Scientist: The surface this minibinder covers is mostly loops, with some strand and helix, on an NlpC/P60 domain-containing protein from Novosphingobium.

The target sequence is MTANTHEPEFAEAFAKAARWLVGVPFRLHGRDPRTGLDCVGVLASAGAAAGAAWTLPSGYALRHARVPDLDGLAAGLGFVPASGTARCGDVLALRPGPGQVHFAIATAGQRFVHAHAGLGRVVEGRLPESWPRLFHWRPARPRQSEG

The starting binder is GNEETRRRLRRQGRRLVREFRRENEGEALLHADRFLEDFERALGQEVPSEESIDDFEVAAMAFEQGFSPRIRRLYWPLMEEFWDLVDRVREENR

Predicted complex (target, then binder):
Amino acid sequence: MTANTHEPEFAEAFAKAARWLVGVPFRLHGRDPRTGLDCVGVLASAGAAAGAAWTLPSGYALRHARVPDLDGLAAGLGFVPASGTARCGDVLALRPGPGQVHFAIATAGQRFVHAHAGLGRVVEGRLPESWPRLFHWRPARPRQSEG
Amino acid sequence: GNEETRRRLRRQGRRLVREFRRENEGEALLHADRFLEDFERALGQEVPSEESIDDFEVAAMAFEQGFSPRIRRLYWPLMEEFWDLVDRVREENR
């Protein structure tokens, strides 16, 4: 299924894959759901399950990847800027504290899947209103057709 | 210098946790304790190791989950200075 990134199928598959990660242990720099995931690991795992082949930066790169690098990252993953109410498959980038970037995948009803360090696992729930929201991205409608 | 910054950060970190304890109880205090422990461990290393920074990042993420606006206002400048120090000492020892 090389065309899994088509608009409605990818967004739903991506969000569904994220929901299947709920309960996976939190692990900083974790990229394997069998041993643990951080917020980038959740993106990578959900993306792979939805048919994407992404290369994601390390935690050090993200700490230094301020505003411009995050836009480039999102575009490279097939996302475009979005605004307004989050839709299924959207990604929010948040900054709960200095030197940290946190990612959350929108599902339904303003709920999000994200790796929760305090609870020690991936969870689905509402995000604190007080967390600064840096970016809001939506899966693009990529075309691999050339003709 | 860097040692003066470390001493100031230790004082400010302890003050932050003390103020947090005035507003919070129960399990939230476990996160505050872990935060301070890992914060001071990283500060005690001339060049904080990758493992110490990783441990601290996890502790900070857990601690940040329950901040009131007052605590967040104390926390933010402390952490900006902490990361500035970490980046500086790593650059100086490259």

How do they meet?

Colleague: All structures and outcomes here are model predictions, untested by experiment. The binder's third helix lies against target F26, L28 and H116, while its fourth covers the target loop around P98 and reaches R63. Each trial alters the parent, meaning the best design so far.

Scientist: Is V58→I with R72→K harmful or helpful?

Colleague: Harmful, the predictions say. Binder V58, in helix 3, rests against target F26 and L28, and R72, in helix 4, hydrogen-bonds to the backbone of target P96. Neither replacement keeps a steady contact. The binder shifts, and its Q65 loses target H116 and W131. Both substitutions look conservative, and either could be responsible.

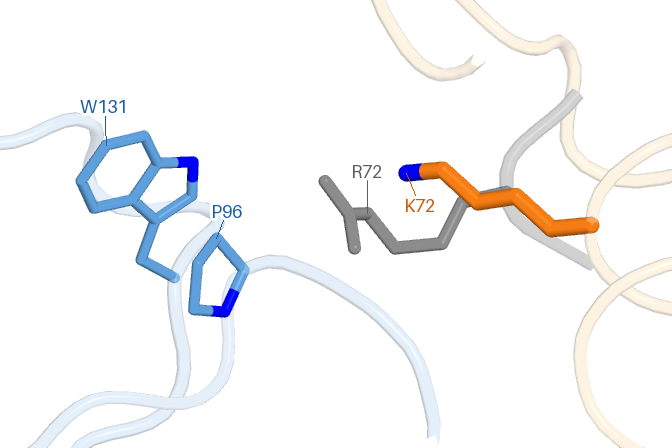
R72→K near target P96 and W131, with the old side chain gray, the new one orange and target residues blue. In every panel, a dashed line is a polar contact in that particular model; the text counts only contacts that most of the models share.

Scientist: Does D54→E with R90→M bring stronger binding than the parent's?

Colleague: No, predicted binding weakens. Binder D54, in helix 3, touches target L28 and hydrogen-bonds to H29, while R90, in helix 4, sits near the likewise positive target R63. The variant cannot be placed reliably, so there are no new contacts to explain the loss.

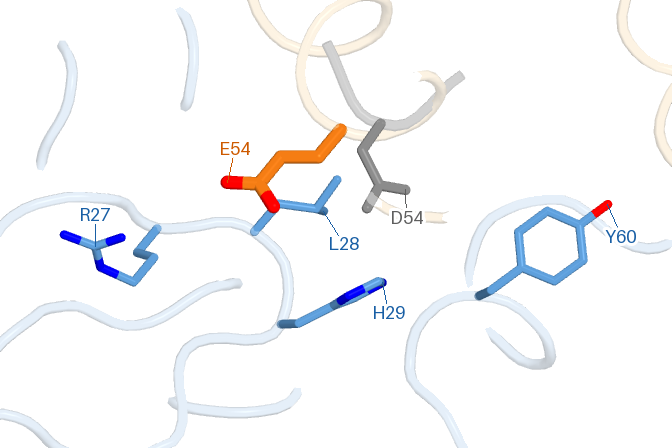
D54→E beside target R27, L28, H29 and Y60.

Scientist: Might A60→Q with R90→F be expected to bind more poorly?

Colleague: Yes, poorer binding is expected. Binder A60, in helix 3, only grazes target Q100, whereas glutamine hydrogen-bonds to it, and F90 removes the like charge near target R63. Yet binder V58 loses target F26, and binder Q65 no longer nestles against H116 and W131. Those losses may outweigh the local gains.

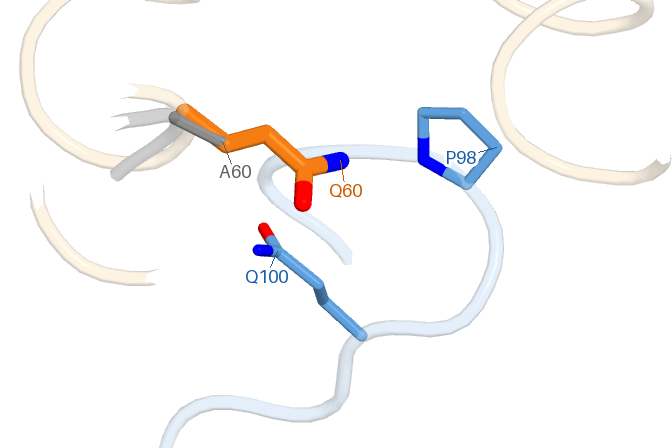
A60→Q beside target P98 and Q100.

Scientist: Is Q65→S with W76→V harmful or helpful?

Colleague: Neither, according to the model. In helix 3, serine gives up Q65's hydrogen bond to target H116 and only brushes the surface. In helix 4, valine keeps target P98 but loses the tryptophan's contacts with R95 and G97. The contacts don't explain why this costs so little. The starting design remains the parent.

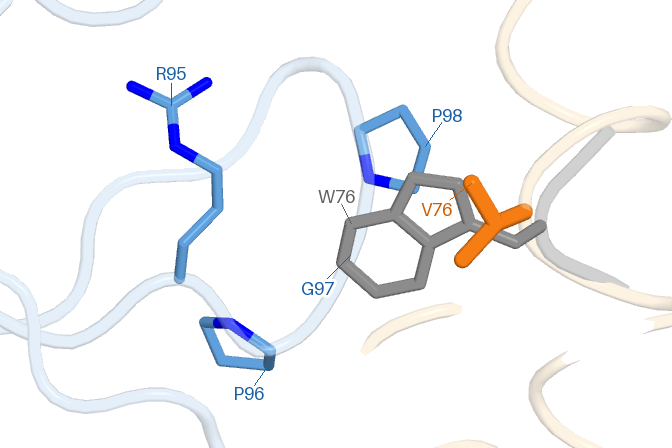
W76→V against the target stretch from R95 to P98.

Scientist: Does M61→Q strengthen binding?

Colleague: No, modelled binding weakens greatly. Binder M61, in helix 3, lies against target F26 and A117, and with glutamine no dependable arrangement emerges. A polar amide may be a poor substitute for methionine on that nonpolar patch.

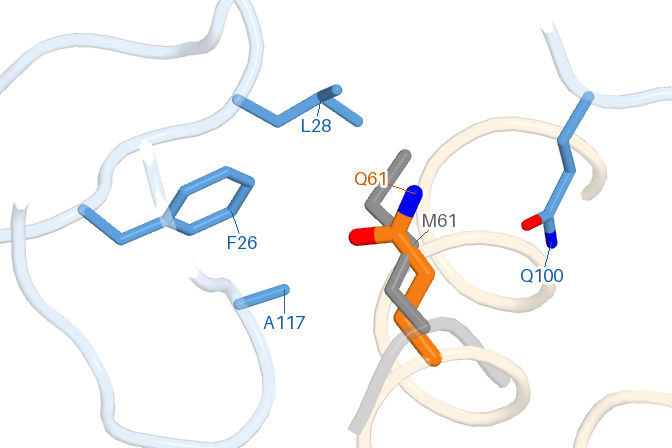
M61→Q among target F26, L28, Q100 and A117.

Scientist: Might the W76→L variant bind more poorly?

Colleague: Yes, weaker binding is predicted. Leucine retains only P98 of the tryptophan's target partners. Binder E64 gains target G97, but binder R72 loses its bond to P96, and binder Q65 and M79 lose packing against H116 and P98, respectively. Since valine is tolerated alongside Q65→S, these wider changes may matter more than size alone.

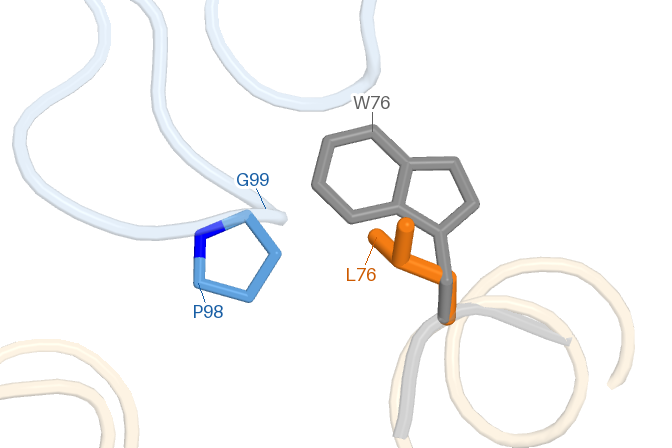
W76→L near target P98 and G99, with the old binder laid onto the new pose.

Scientist: Is E64→V harmful or helpful?

Colleague: Very helpful, by prediction. Binder E64, in helix 3, touches target P96. Valine keeps that contact, adds target W131, and hydrogen-bonds to W131 through its backbone. Binder F67 and R72 also gain hydrogen bonds to target S130, and R72 meets P132. A compact nonpolar group probably suits the proline and tryptophan rings better than a carboxylate, which is costly to take out of water. This variant becomes the parent.

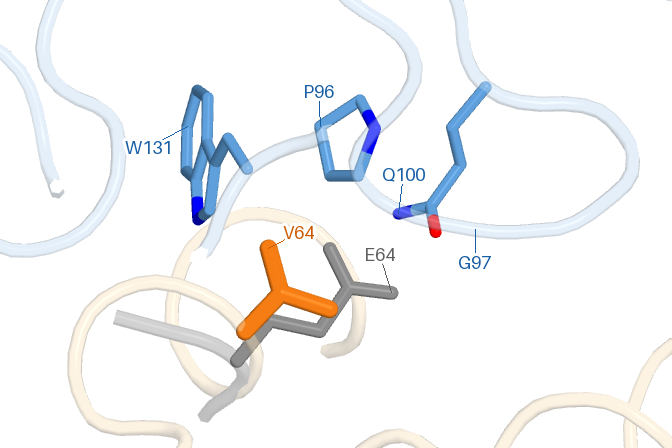
E64→V among target P96, G97, Q100 and W131.

Scientist: Does F67→H with R72→Q give stronger binding than this parent's?

Colleague: No; computed binding roughly matches it, so neither is kept. Binder position 67, in a loop, bonds to target S130 through its backbone, which histidine can do too. Q72 loses the arginine's contacts with target S130, W131 and P132 but still bonds to the P96 backbone, and binder W76 gains P96. The arginine's extra contacts seem dispensable here.

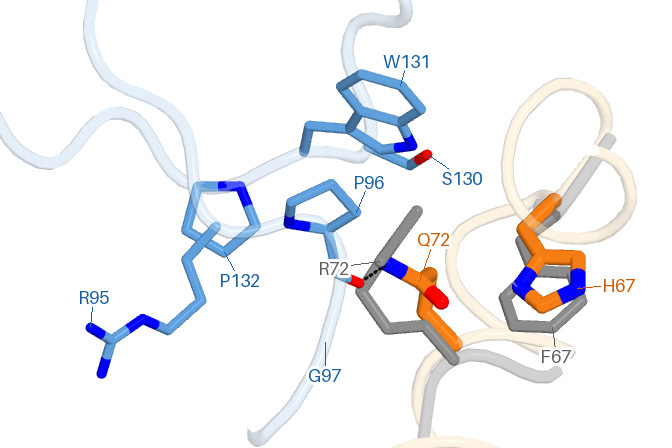
R72→Q and F67→H near target P96, S130, W131 and P132.

Scientist: Might M61→W with Q65→Y be expected to bind more poorly?

Colleague: No; it is expected to bind far better. In this parent, binder M61 touches target Q100 and H102; tryptophan keeps both and adds P96, V101 and W131. Binder Y65 trades the glutamine's hydrogen bond to target H116 for one to H114, and lies against both histidines, P128 and W131. Binder Y75 also gains target P98. Broad aromatic rings plausibly fill this surface more completely, though the trial cannot divide the credit. Both join V64 in the new parent.

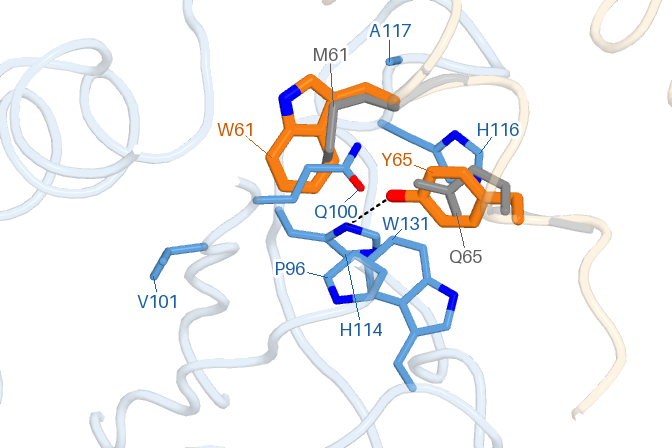
M61→W and Q65→Y among target P96, Q100, V101, H114, H116 and W131.

Scientist: Is H31→N with R90→Q harmful or helpful?

Colleague: Neither, as modelled, and the parent stands. Binder H31, in helix 2, hydrogen-bonds to the backbone of target G118, and R90 lies near target R63. Neither replacement holds a contact, and binder A62 loses target A117. Either these interactions matter little, or their loss offsets relief from charge repulsion.

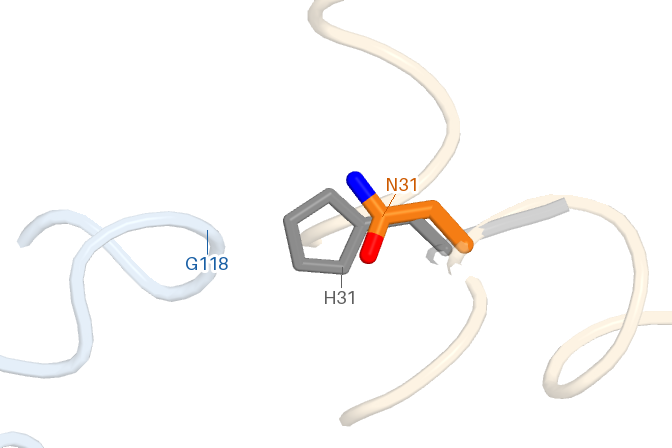
H31→N beside target G118.

Scientist: Does Y65→E with W76→D bring stronger binding?

Colleague: No, predicted binding falls sharply. Binder E65 hydrogen-bonds to target H116 and still touches W131, but lacks the tyrosine's contacts with H114 and P128. Binder W76 spans target R95 through P98, whereas aspartate reaches only P98. Binder W61 also loses target W131, and R72 loses a bond to target S130. Both substitutions replace a ring with a smaller, charged group, which probably covers these surfaces poorly.

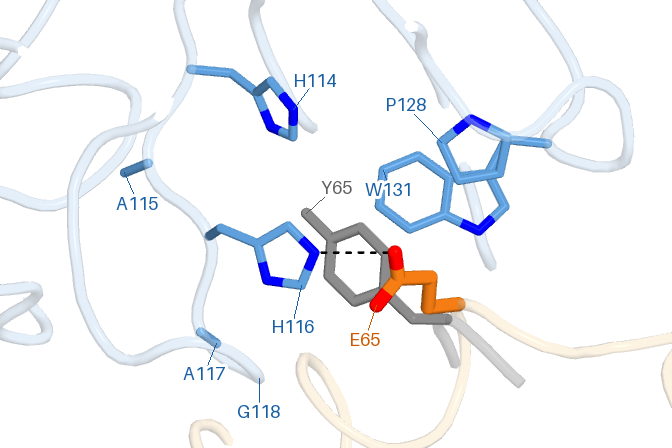
Y65→E near target H114, H116, P128 and W131.

Scientist: Might W76→D alone bind more poorly than the parent?

Colleague: Yes, poorer binding is expected, though the drop is smaller. Aspartate again touches only target P98, and binder W61 and R72 suffer the same losses. A short, charged side chain seems ill suited to this proline-rich loop. The comparison also suggests that Y65→E adds damage of its own in the previous trial.

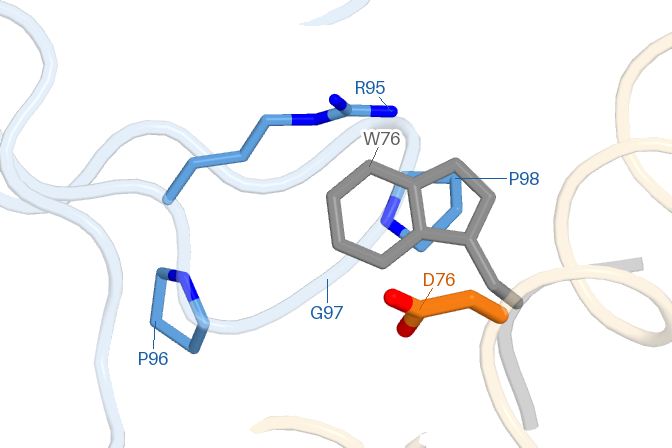
W76→D against target R95, P96, G97 and P98.

Scientist: Is W61→S with A62→F harmful or helpful?

Colleague: Very harmful, the model indicates. Serine surrenders the tryptophan's broad footprint and merely skims target Q100 and A117. Next door in helix 3, phenylalanine extends the alanine's contact with target A117 to G118. Meanwhile binder H31 loses packing with G118, V58 loses target F26, and V64 loses its bond to target W131. A gap at one position and crowding at the next could both contribute.

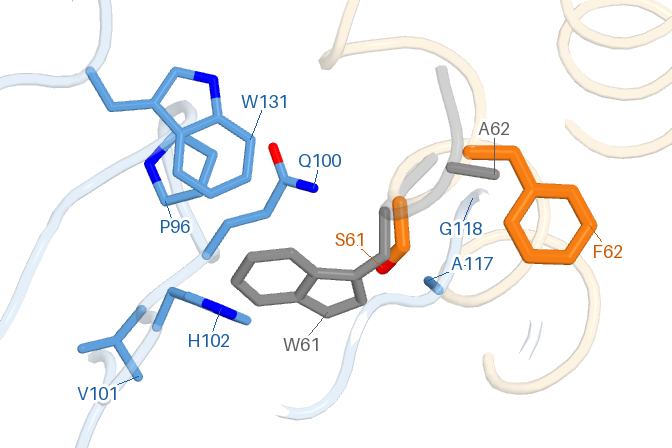
W61→S and A62→F near target P96, Q100, H102, A117, G118 and W131.

Scientist: Does V64→G with W76→D strengthen binding?

Colleague: No, computed binding is far weaker. Glycine loses target P96 and the hydrogen bond to W131, which it hardly reaches, while aspartate again keeps only P98. Binder W61 leaves target P96, V101 and H102 and meets F26. The drop exceeds that for W76→D alone, so the valine may both supply contact and help seat W61.

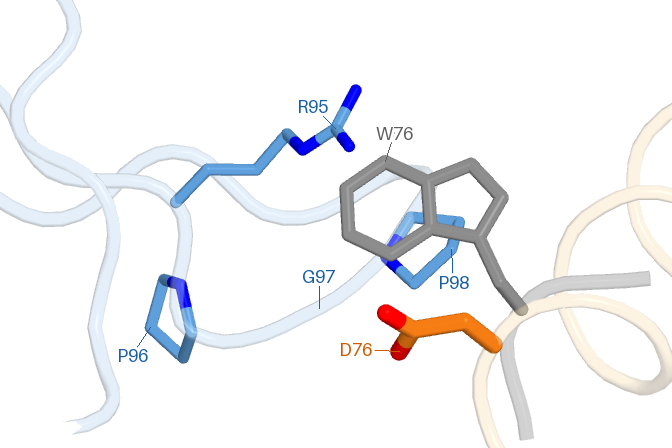
W76→D beside the target loop from R95 to P98.

Scientist: Might the E80→D variant bind more poorly?

Colleague: No; predicted binding is similar. Either acid at this helix 4 position touches target P98, which gains binder W83 as a neighbour and loses binder Y75. The shorter side chain appears adequate, but the parent is unchanged.

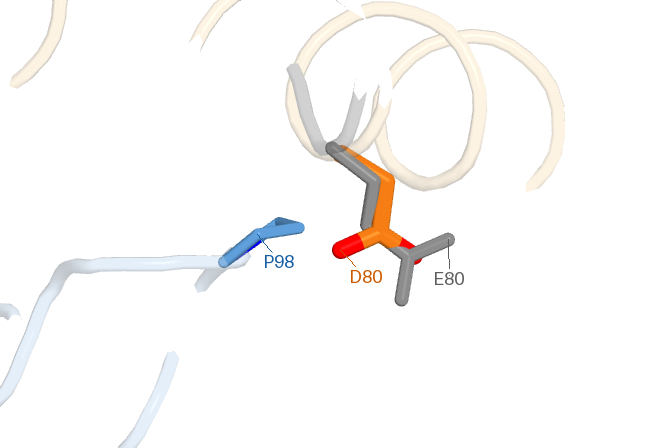
E80→D beside target P98.

Scientist: Is A62→L harmful or helpful?

Colleague: Harmful, going by the prediction. Leucine adds target G118 to the alanine's contact with A117, but binder H31, V58 and Y65 lose packing against target G118, F26 and H114, respectively. The first two losses also accompany phenylalanine here, suggesting that bulk at position 62 props other residues away from the target.

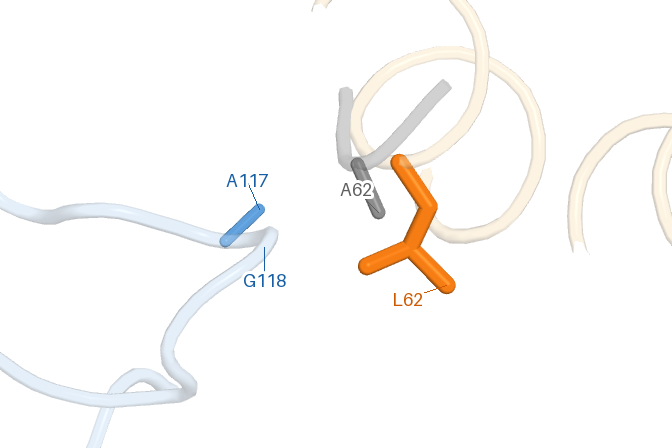
A62→L beside target A117 and G118.

Scientist: Does R90→Y bring stronger binding than the parent's?

Colleague: No; modelled binding is about equal, so the substitution is not kept. Tyrosine removes the positive charge near target R63 but finds no lasting partner, while binder W83 gains target P98. That repulsion probably costs little.

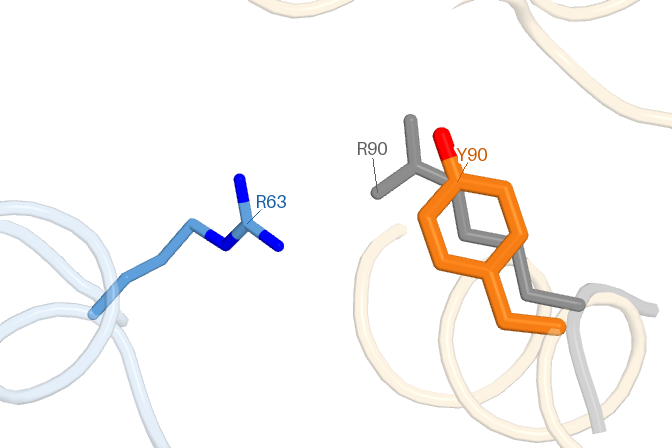
R90→Y near target R63.

Scientist: Which design comes out best overall?

Colleague: The one carrying M61→W, E64→V and Q65→Y. It is predicted to bind far better than the starting design, and its interface is modelled with confidence.

Its sequence is GNEETRRRLRRQGRRLVREFRRENEGEALLHADRFLEDFERALGQEVPSEESIDDFEVAAWAFVYGFSPRIRRLYWPLMEEFWDLVDRVREENR

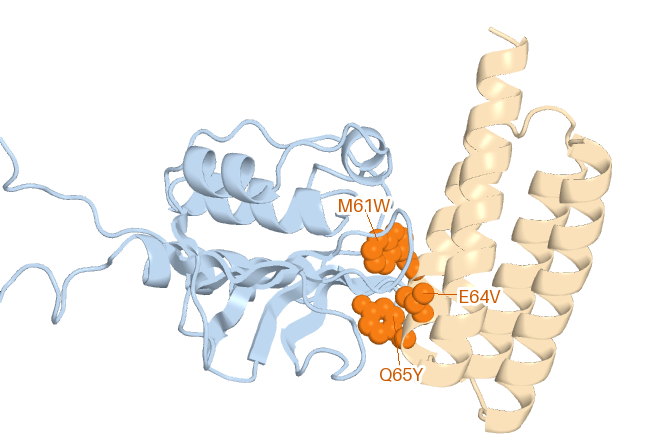
The whole final complex, with the target pale blue, the binder pale orange and the changed side chains W61, V64 and Y65 as orange spheres.

Scientist: What does this target want from a binder?

Colleague: The predictions favor an aromatic and nonpolar cluster on binder helix 3: tryptophan at 61 against target P96, Q100 to H102 and W131; valine at 64 against P96 and W131; and tyrosine at 65, hydrogen-bonded to target H114. Among them, position 62 does best as a small alanine. Binder D54 and V58 cover target F26, L28 and H29 and seem worth keeping, though neither is tested alone.

On helix 4, the predictions support keeping tryptophan at 76 across target R95 to P98, with valine tolerated in one pairing. Position 72 appears to want a hydrogen bond to the target P96 backbone, from arginine or glutamine. Binder positions 31, 67, 80 and 90 look more forgiving. The predictions argue against glutamine or serine at 61, bulk at 62, glutamate or glycine at 64, glutamate at 65, and aspartate or leucine at 76.